# Sequence changes in a nanobody designed against Gimesia MoeB

The target is the molybdopterin biosynthesis protein MoeB from Gimesia.

Target sequence: MQTISTTELRGKMQRNEKGILVNTLTQDEFEKAHIPNSLNIPEQQDDFVSQVEQAAGSKELPVIVYCASQECGSSEQAAQKLEQAGFSNVYDYEGGANSWSEAGEQLVAGA

Starting nanobody, numbered sequentially along the chain: QVQLQESGGGLVQAGGSLRLSCAASGSLSRFVLLGWYRQAPGKEREFVAGITFNGNTYYADSVKGRFTISRDNAKNTVYLQMNSLKPEDTAVYYCAVAKHADIWRGFTDPAKYDYWGQGTQVTVSS

This is the structural model for those sequences.
């Protein structure tokens, strides 16, 4: 399992790199605050892996998972599930929404 | 390729309701995001509502609580139920779909969407 920093994630967005950004929290938590351009696919739901595959269109597309902060474990668990299912390019943004905001980046609420 | 055709537009008095339909020529289940946009004369196209493949819905603040997006995969159709219509809702309404997510385009960015309908006129009289 690979990790990704705020600087690396910002760079991928600025370069328009292919990939999806997955918020692994519940829908209620996602609606309170999330990184722009995120899809909400809660890690706890039974069909998590199949929904990520549907959103990505393949198991080779880069998938970046994140949750609220370094202390939130759902993104690490999500990354492990995806790797075990054969995804080849999985990144855990461990700092999550909190690190994104602390770096001066924008979070959005609602949809 | 998929083709999208909107219907259900028309003239309605303020406070009234309309339901827009967007028929797709193929299966909607392969799209990550389905959405509605509108464009009033002299203005840029603006996001109205979206629904993701897994059922999450998103609304512009100006329509939240009045409009409801839904879809029927069996009929390959996306709907926009518009209640409590106001004159400022007057616009051409477009449906749009996206095959893929990406990390640089948000759900409200029109460049996210791969296929667009032709539009249907909604006119709300005072």
């Amino acid at each position: 399992m690979q990790t990704i920093s705020t600087t690396e994630l910002r760079g991928k967005m600025q370069r328009n790199e292919k990939g999806i950004l997955v918020n692994t929290l519940t829908q209620d938590e996602f609606e309170k605050a999330h990184i722009p351009n995120s899809l909400n696919i809660p890690e706890q739901q039974d069909d998590f892996v199949s929904q990520v595959e549907q959103a990505a269109g393949s198991k080779e597309l880069p998938v970046i998972v994140y949750c609220a902060s370094q202390e939130c474990g759902s993104s690490e668990q999500a990354a492990q599930k995806l790797e075990q299912a054969g995804f080849s390019n999985v990144y855990d943004y461990e700092g999550g929404a909190n690190s994104w905001s602390e770096a001066g980046e924008q979070l959005v609420a609602g949809a | 390729q998929v083709q999208l055709q909107e219907s259900g537009g028309g003239l309605v008095q303020a406070g009234g309701s309309l339901r827009l339909s967007c028929a797709a020529s193929g299966s909607l289940s392969r799209f990550v995001l389905l959405g509605w946009y509108r464009q009033a004369p002299g203005k840029e196209r603006e996001f109205v509502a979206g629904i993701t493949f897994n059922g999450n819905t998103y609304y512009a603040d100006s329509v939240k609580g009045r409009f409801t997006i839904s879809r029927d995969n069996a009929k390959n159709t996306v709907y926009l139920q518009m209640n409590s219509l106001k004159p400022e809702d007057t616009a051409v309404y477009y449906c749009a779909v996206a095959k893929h997510a990406d990390i640089w385009r948000g759900f409200t960015d029109p460049a996210k969407y791969d296929y667009w309908g032709q539009g249907t006129q909604v006119t709300v009289s005072s």

All structures described here, and all gains, losses and unchanged outcomes, are computed rather than measured.

1. Given F53L/I103T/W104N/R105F, the variant is expected to bind less well than the reference, which at this point is the starting design. In the reference, binder Phe53 in CDR2 rests against target Gln51, Gln54 and Ala55. In CDR3, Ile103 and Trp104 cover much of the target stretch from Lys12 to Leu21, while Arg105 only grazes target Asn37. The variant cannot be placed reliably on the target. Loss of nonpolar surface is a plausible cause, but no single change can be blamed.

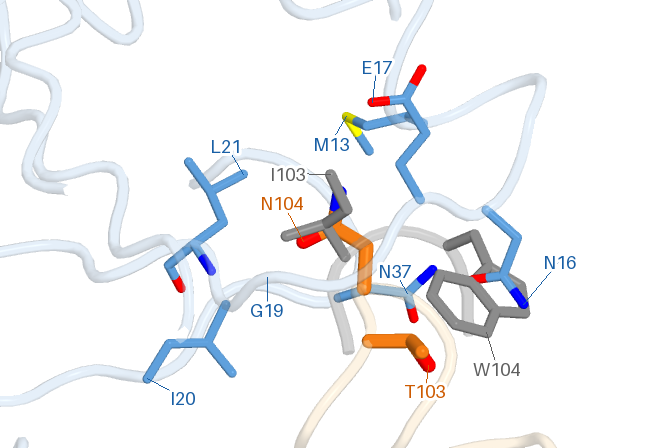
W104N and I103T near target Met13, Asn16, Glu17 and Leu21, with old side chains in gray, new ones in orange and target residues in blue. In every panel, a dashed line is a polar contact in that particular model; some don't hold up in repeat predictions, and the text doesn't count them.

2. F53L on the binder sends predicted binding far below that of the reference. With this change alone, the model finds no dependable binding position. Leucine is also hydrophobic, so the target helix at Gln51, Gln54 and Ala55 probably needs the broader, flatter surface of the ring.

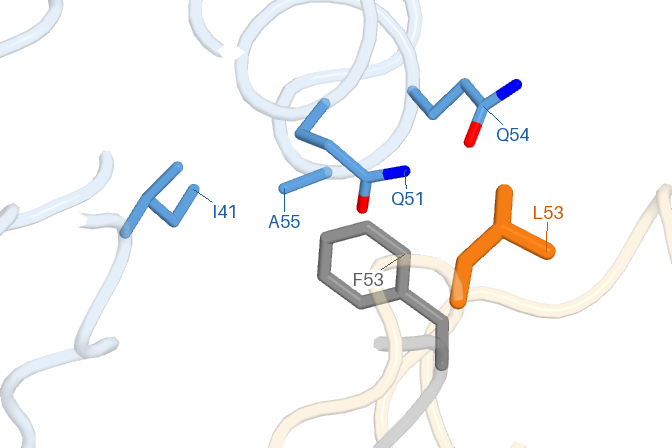
F53L beside target Ile41, Gln51, Gln54 and Ala55.

3. The prediction for W104F is a probable gain in affinity. Binder Trp104 lies against target Met13, Asn16, Glu17 and Lys18. Phe104 gives up Asn16, reaches target Lys12, Gly19, Ile20 and Ile64, and forms backbone-to-backbone hydrogen bonds with Glu17 and Gly19. The smaller ring appears to fit this partly nonpolar site in a way that lets the main chains pair. Elsewhere, binder Asn56 gains a hydrogen bond to the target Asn40 backbone, while binder Tyr58, Ala101 and Ile103 lose some packing. This variant becomes the reference.

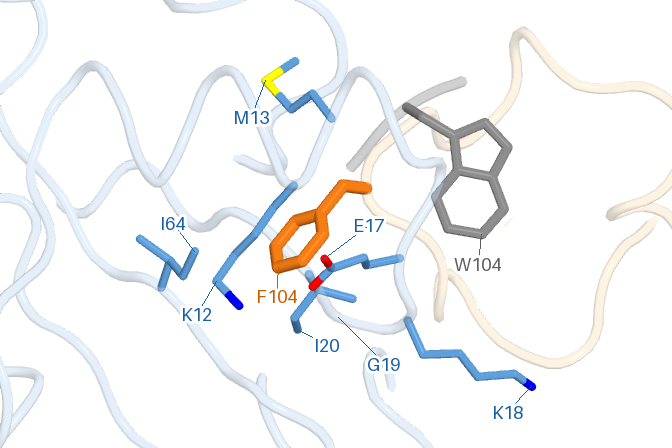
W104F among target Lys12, Met13, Glu17, Gly19, Ile20 and Ile64.

4. Modelled binding strength for the D102T variant seems level with the reference. Threonine loses the salt bridge from binder Asp102 to target Lys18, but keeps the backbone hydrogen bond with target Gly19 and the contact with Leu61. The charge therefore appears dispensable. The change is not adopted here.

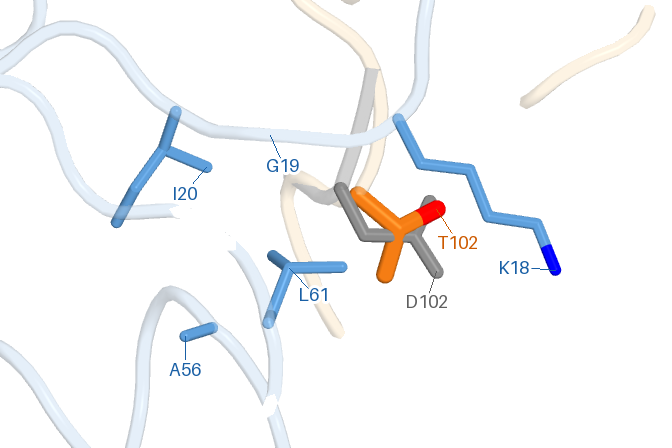
D102T near target Lys18, Gly19 and Leu61.

5. As far as binding goes, N56E/F104Y/R105H/D109L is predicted to be strongly detrimental. In the reference, binder Asn56 bonds to the target Asn40 backbone, and binder Arg105 and Asp109 lie by target Asn16. The variant yields no trustworthy complex for comparison. A hydroxyl on binder residue 104 may be unwelcome near target Ile20 and Ile64, although the other changes could also be responsible.

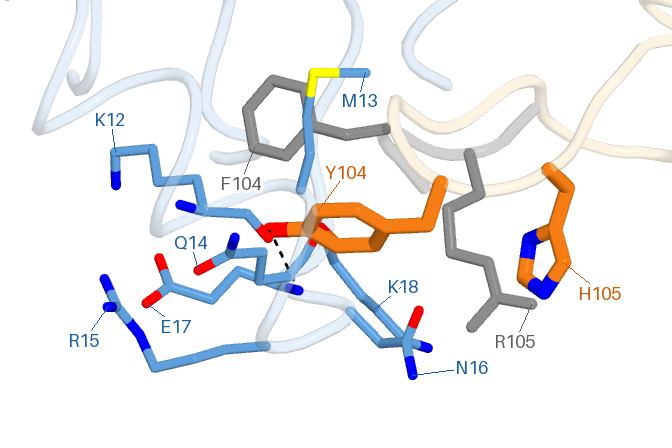
F104Y and R105H with the target segment from Lys12 to Lys18.

6. Given R105K/D109L, the variant is expected to roughly equal the reference in binding, and it is not kept. Binder Arg105 leans on target Asn16 and hydrogen-bonds through its backbone to target Asn37, whereas Lys105 only skims that region. Binder Leu109 remains as marginal to Asn16 as the aspartate. Neither original side chain seems essential in this setting.

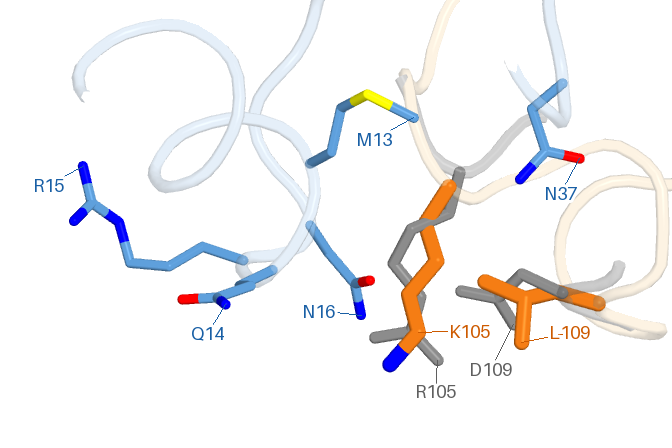
R105K and D109L near target Met13, Gln14, Asn16 and Asn37.

7. With D102N/F104W on the binder, computed binding is sharply down against the reference. Binder Asn102 loses the salt bridge to target Lys18, the backbone bond with Gly19 and the packing against Leu61. Binder Trp104 returns to its starting contacts, without main-chain pairing. Trial 3 suggests that tryptophan accounts for at least part of the loss.

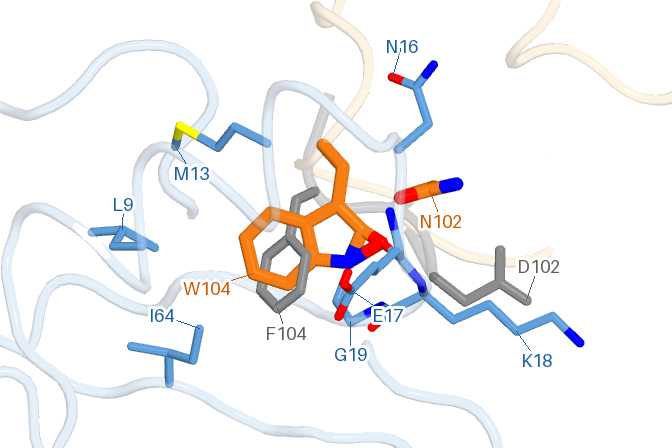
F104W and D102N with target Met13, Asn16, Glu17, Lys18 and Gly19.

8. The likely result of D102E/F104R is a large loss in predicted affinity. Binder Glu102 keeps the negative charge but only brushes target Gly19 and Ile20. Binder Arg104 packs against target Asn16 alone, and both positions lose their backbone hydrogen bonds. A charged side chain is probably a poor substitute for the ring, though its effect is not isolated.

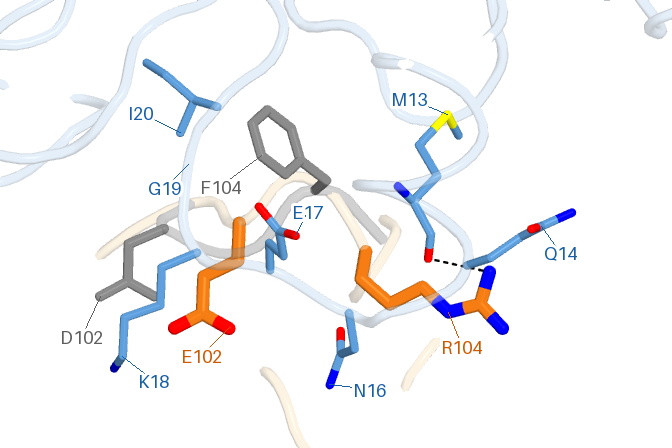
F104R and D102E near target Asn16, Lys18, Gly19 and Ile20.

9. Computed binding strength for the L34M/N54T/D102N/F104W variant is far lower than for the reference. Binder residue 34 has no stable contact before or after. Binder Thr54 keeps the hydrogen bond to the target Asn40 backbone but loses that to Gln51. Binder Trp104 now reaches target Leu9, Leu21 and Ile64, yet neither it nor Asn102 retains backbone-to-backbone bonding. Broad packing alone appears insufficient.

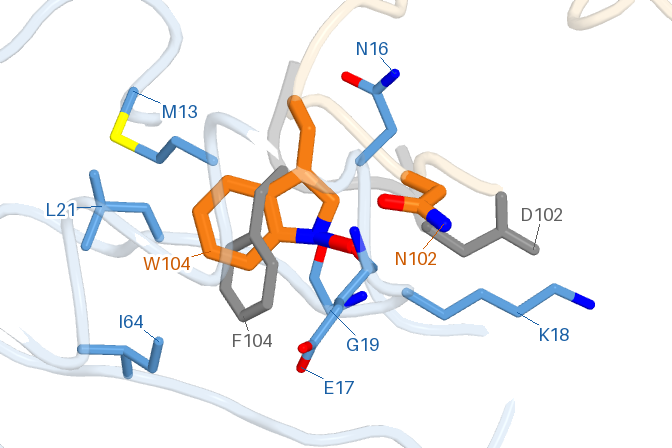
F104W and D102N beside target Met13, Glu17, Gly19, Leu21 and Ile64.

10. For target binding, D109K is predicted to be highly detrimental. Both side chains make only glancing contact with target Asn16, so the contacts do not explain the result. Because leucine is tolerated here in trial 6, the added positive charge is a likelier cause than removal of the acid.

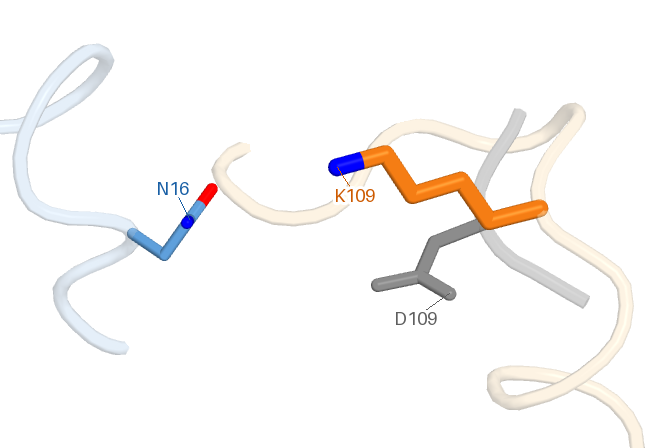
D109K beside target Asn16.

11. Given N56W/R105Y, binding is expected to fall short of the reference. Binder Trp56 trades the hydrogen bond to the target Asn40 backbone for packing against target Phe30, Glu31, His34 and Gly110. Binder Tyr105 scarcely reaches target Asn16 and loses the bond to Asn37, and binder Asn54 and Tyr58 also give up hydrogen bonds. The added aromatic surface apparently does not repay these polar losses.

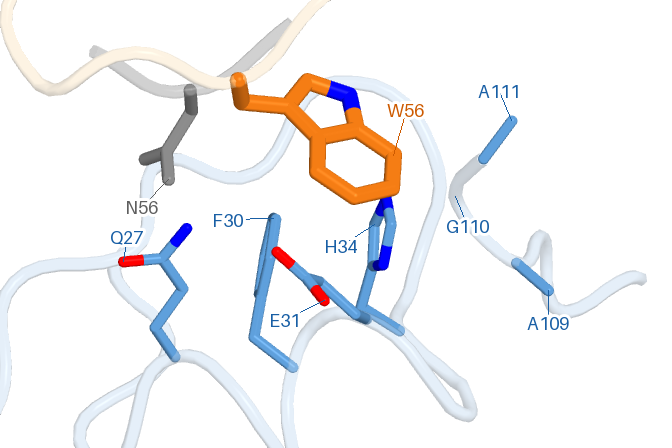
N56W among target Phe30, Glu31, His34 and Gly110.

12. V32T/I103F/F104Y/F107H on the binder brings predicted binding steeply down from the reference. Binder Phe103 takes over the site formed by target Lys12, Met13, Ile20 and Ile64, while binder Tyr104 sits against target Asn16, Glu17 and Lys18 without backbone pairing. Binder Thr32 loses contact with target Gln54, and binder His107 hardly meets target Asn37. Filling the nonpolar site from the neighbouring position may be an inferior arrangement, but the changes are not separated.

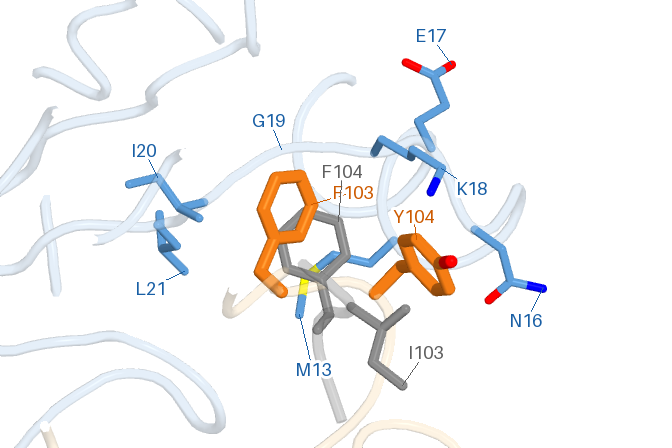
I103F and F104Y near target Met13, Glu17, Ile20 and Leu21, with the old binder superimposed on the new pose.

13. The prediction for L28I/D102T/I103T/F107V points to a large gain in affinity. Binder Thr103 exchanges the isoleucine's packing against target Lys18 for a hydrogen bond to Asn16 and contact with Asn16 and Glu17. Both threonines keep their backbone bonds with target Gly19, and binder Arg105 gains a bond to the target Met13 backbone. Binder Ile28 makes no lasting contact, and Val107 largely withdraws from target Asn37. A small polar residue at 103 plausibly suits this polar loop, but only D102T has been tested alone, with a neutral result. All four changes pass into the new reference.

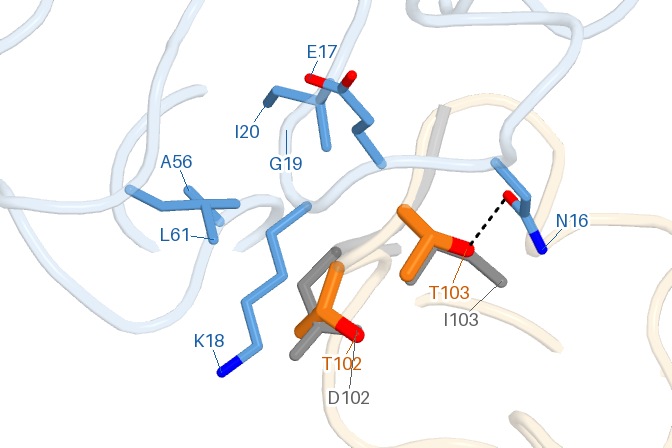
I103T and D102T with target Asn16, Glu17, Lys18, Gly19 and Leu61.

14. Modelled binding strength for the G55D/K112I variant seems higher than for the reference. Binder Asp55 comes just within reach of target Gln27, and binder Ile112 loses the lysine's faint contact with target Asn16. Binder Thr102 gains packing against target Leu61, while binder Thr103 loses some of its own. These small shifts do not clearly explain the gain. The variant becomes the reference.

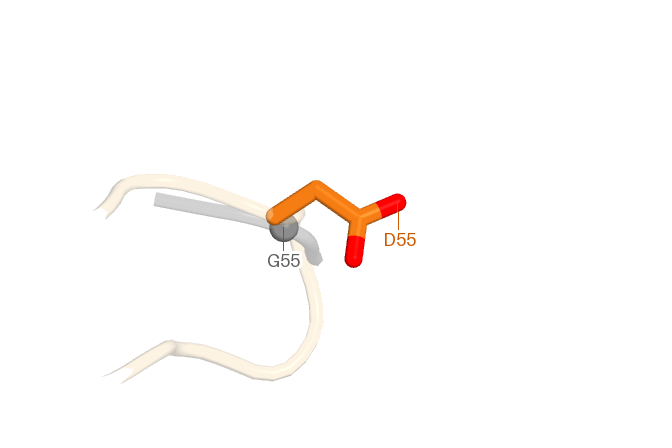
G55D, with no target residue close enough to be drawn.

15. In terms of predicted binding, T102D/F104W is strongly detrimental. Both changes restore starting residues. Binder Trp104 still touches much of the nonpolar site, but loses backbone pairing with target Glu17 and Gly19. Binder Asp102 loses its hold on target Gly19 and Leu61, and binder Thr103 no longer bonds to target Asn16. The larger ring may again be disturbing the alignment of the loop.

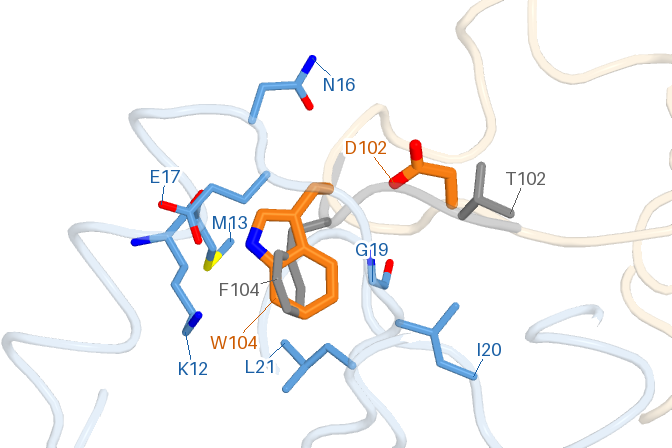
F104W and T102D near target Met13, Asn16, Glu17, Gly19 and Ile20.

16. Given T102G/T103Y/F104W/T108S, the variant is expected to fall far short of the reference in binding. Binder Trp104 covers everything the phenylalanine does and hydrogen-bonds to the target backbone, although main-chain pairing with target Glu17 is lost. Binder Gly102 loses its bond with target Gly19, binder Tyr103 loses that with target Asn16, and binder Ser108 stays peripheral. The cost may lie as much in removing the threonines as in adding tryptophan.

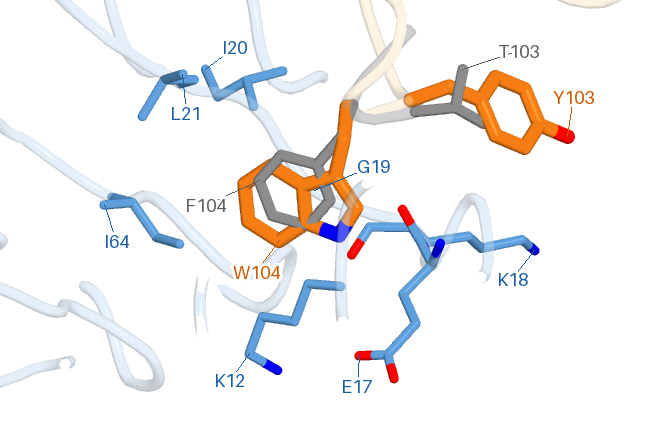
F104W and T103Y among target Glu17, Lys18, Gly19, Ile20 and Ile64.

17. With H100K/D109F on the binder, computed binding drops far below the reference. Binder His100 hydrogen-bonds to the target Gln54 backbone and lies against Ala56 and Gly57, of which Lys100 retains only the Gly57 contact. Binder Asp109, which in this reference hydrogen-bonds to target Asn16, gives way to a ring that merely rests there. Either lost bond, or the added positive charge, could contribute.

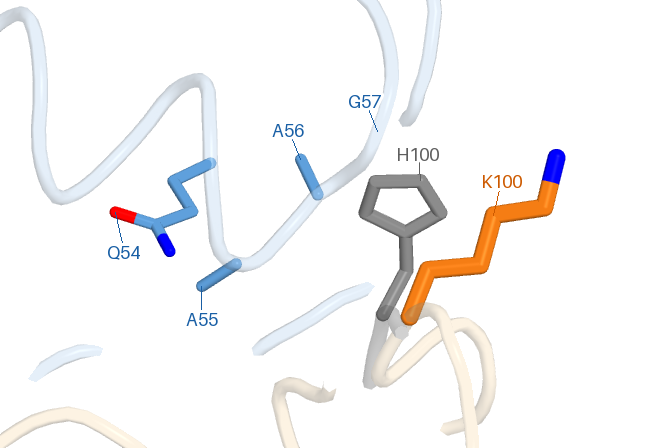
H100K beside target Gln54, Ala55, Ala56 and Gly57.

18. Y59W/F104L probably makes no real difference to predicted affinity. Binder Leu104 loses target Lys18 and Leu21, but keeps the remaining packing and the backbone pairing with Glu17 and Gly19. Binder Trp59 adds a contact with target Ala111 that the tyrosine lacks. Aromaticity at 104 thus appears optional, although Trp59 could be masking a cost. The reference is unchanged.

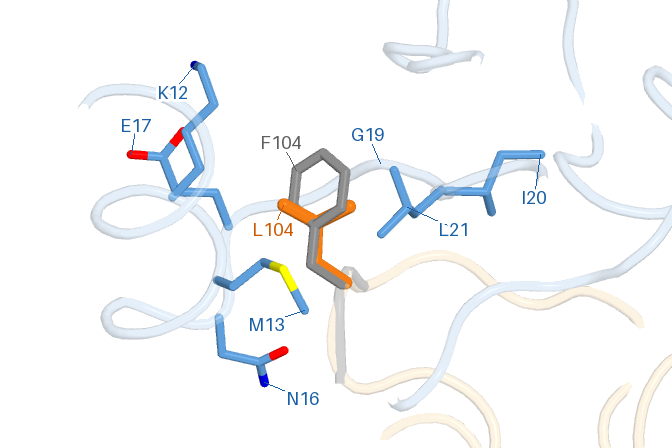
F104L with target Lys12, Met13, Glu17, Gly19 and Ile20.

The best design overall is that of trial 14, carrying L28I/G55D/D102T/I103T/W104F/F107V/K112I. It is predicted to bind far better than the starting nanobody, and its interface is modelled with confidence.

Final sequence: QVQLQESGGGLVQAGGSLRLSCAASGSISRFVLLGWYRQAPGKEREFVAGITFNDNTYYADSVKGRFTISRDNAKNTVYLQMNSLKPEDTAVYYCAVAKHATTFRGVTDPAIYDYWGQGTQVTVSS

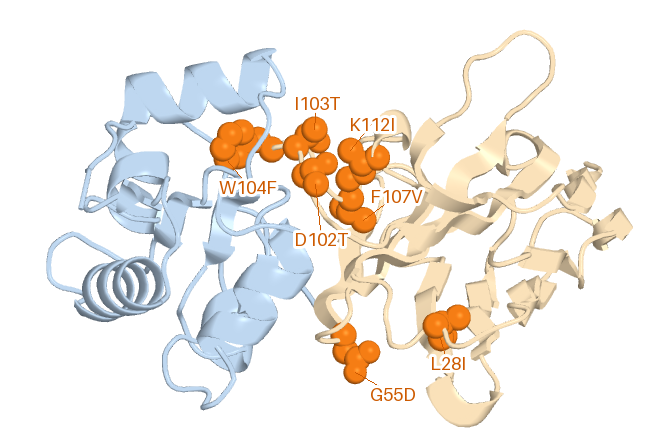
The whole final complex, with the target in pale blue, the binder in pale orange and the side chains that differ from the start as orange spheres.

The predictions favor a binder whose CDR3 residues 102 to 104 pair their backbone with the target loop at Glu17 and Gly19. Binder position 104 needs a medium-sized hydrophobic side chain against target Met13, Ile20 and Ile64. Phenylalanine is best supported, and leucine may serve. Tryptophan is poorer, and every variant with tyrosine, arginine or asparagine there fares worse, though always alongside other changes. Threonine suits binder positions 102 and 103, and a salt bridge to target Lys18 appears unnecessary.

Beyond this loop, the predictions favor keeping binder Phe53 against the target helix at Gln51 and Gln54. Less directly, they support the hydrogen-bonding side chains of binder Asn54, Asn56 and His100, and they favor Asp55 with Ile112 for reasons the contacts leave open. Leucine at binder position 53 and lysine at 109 are best avoided, as are bulky replacements that add packing at the expense of hydrogen bonds.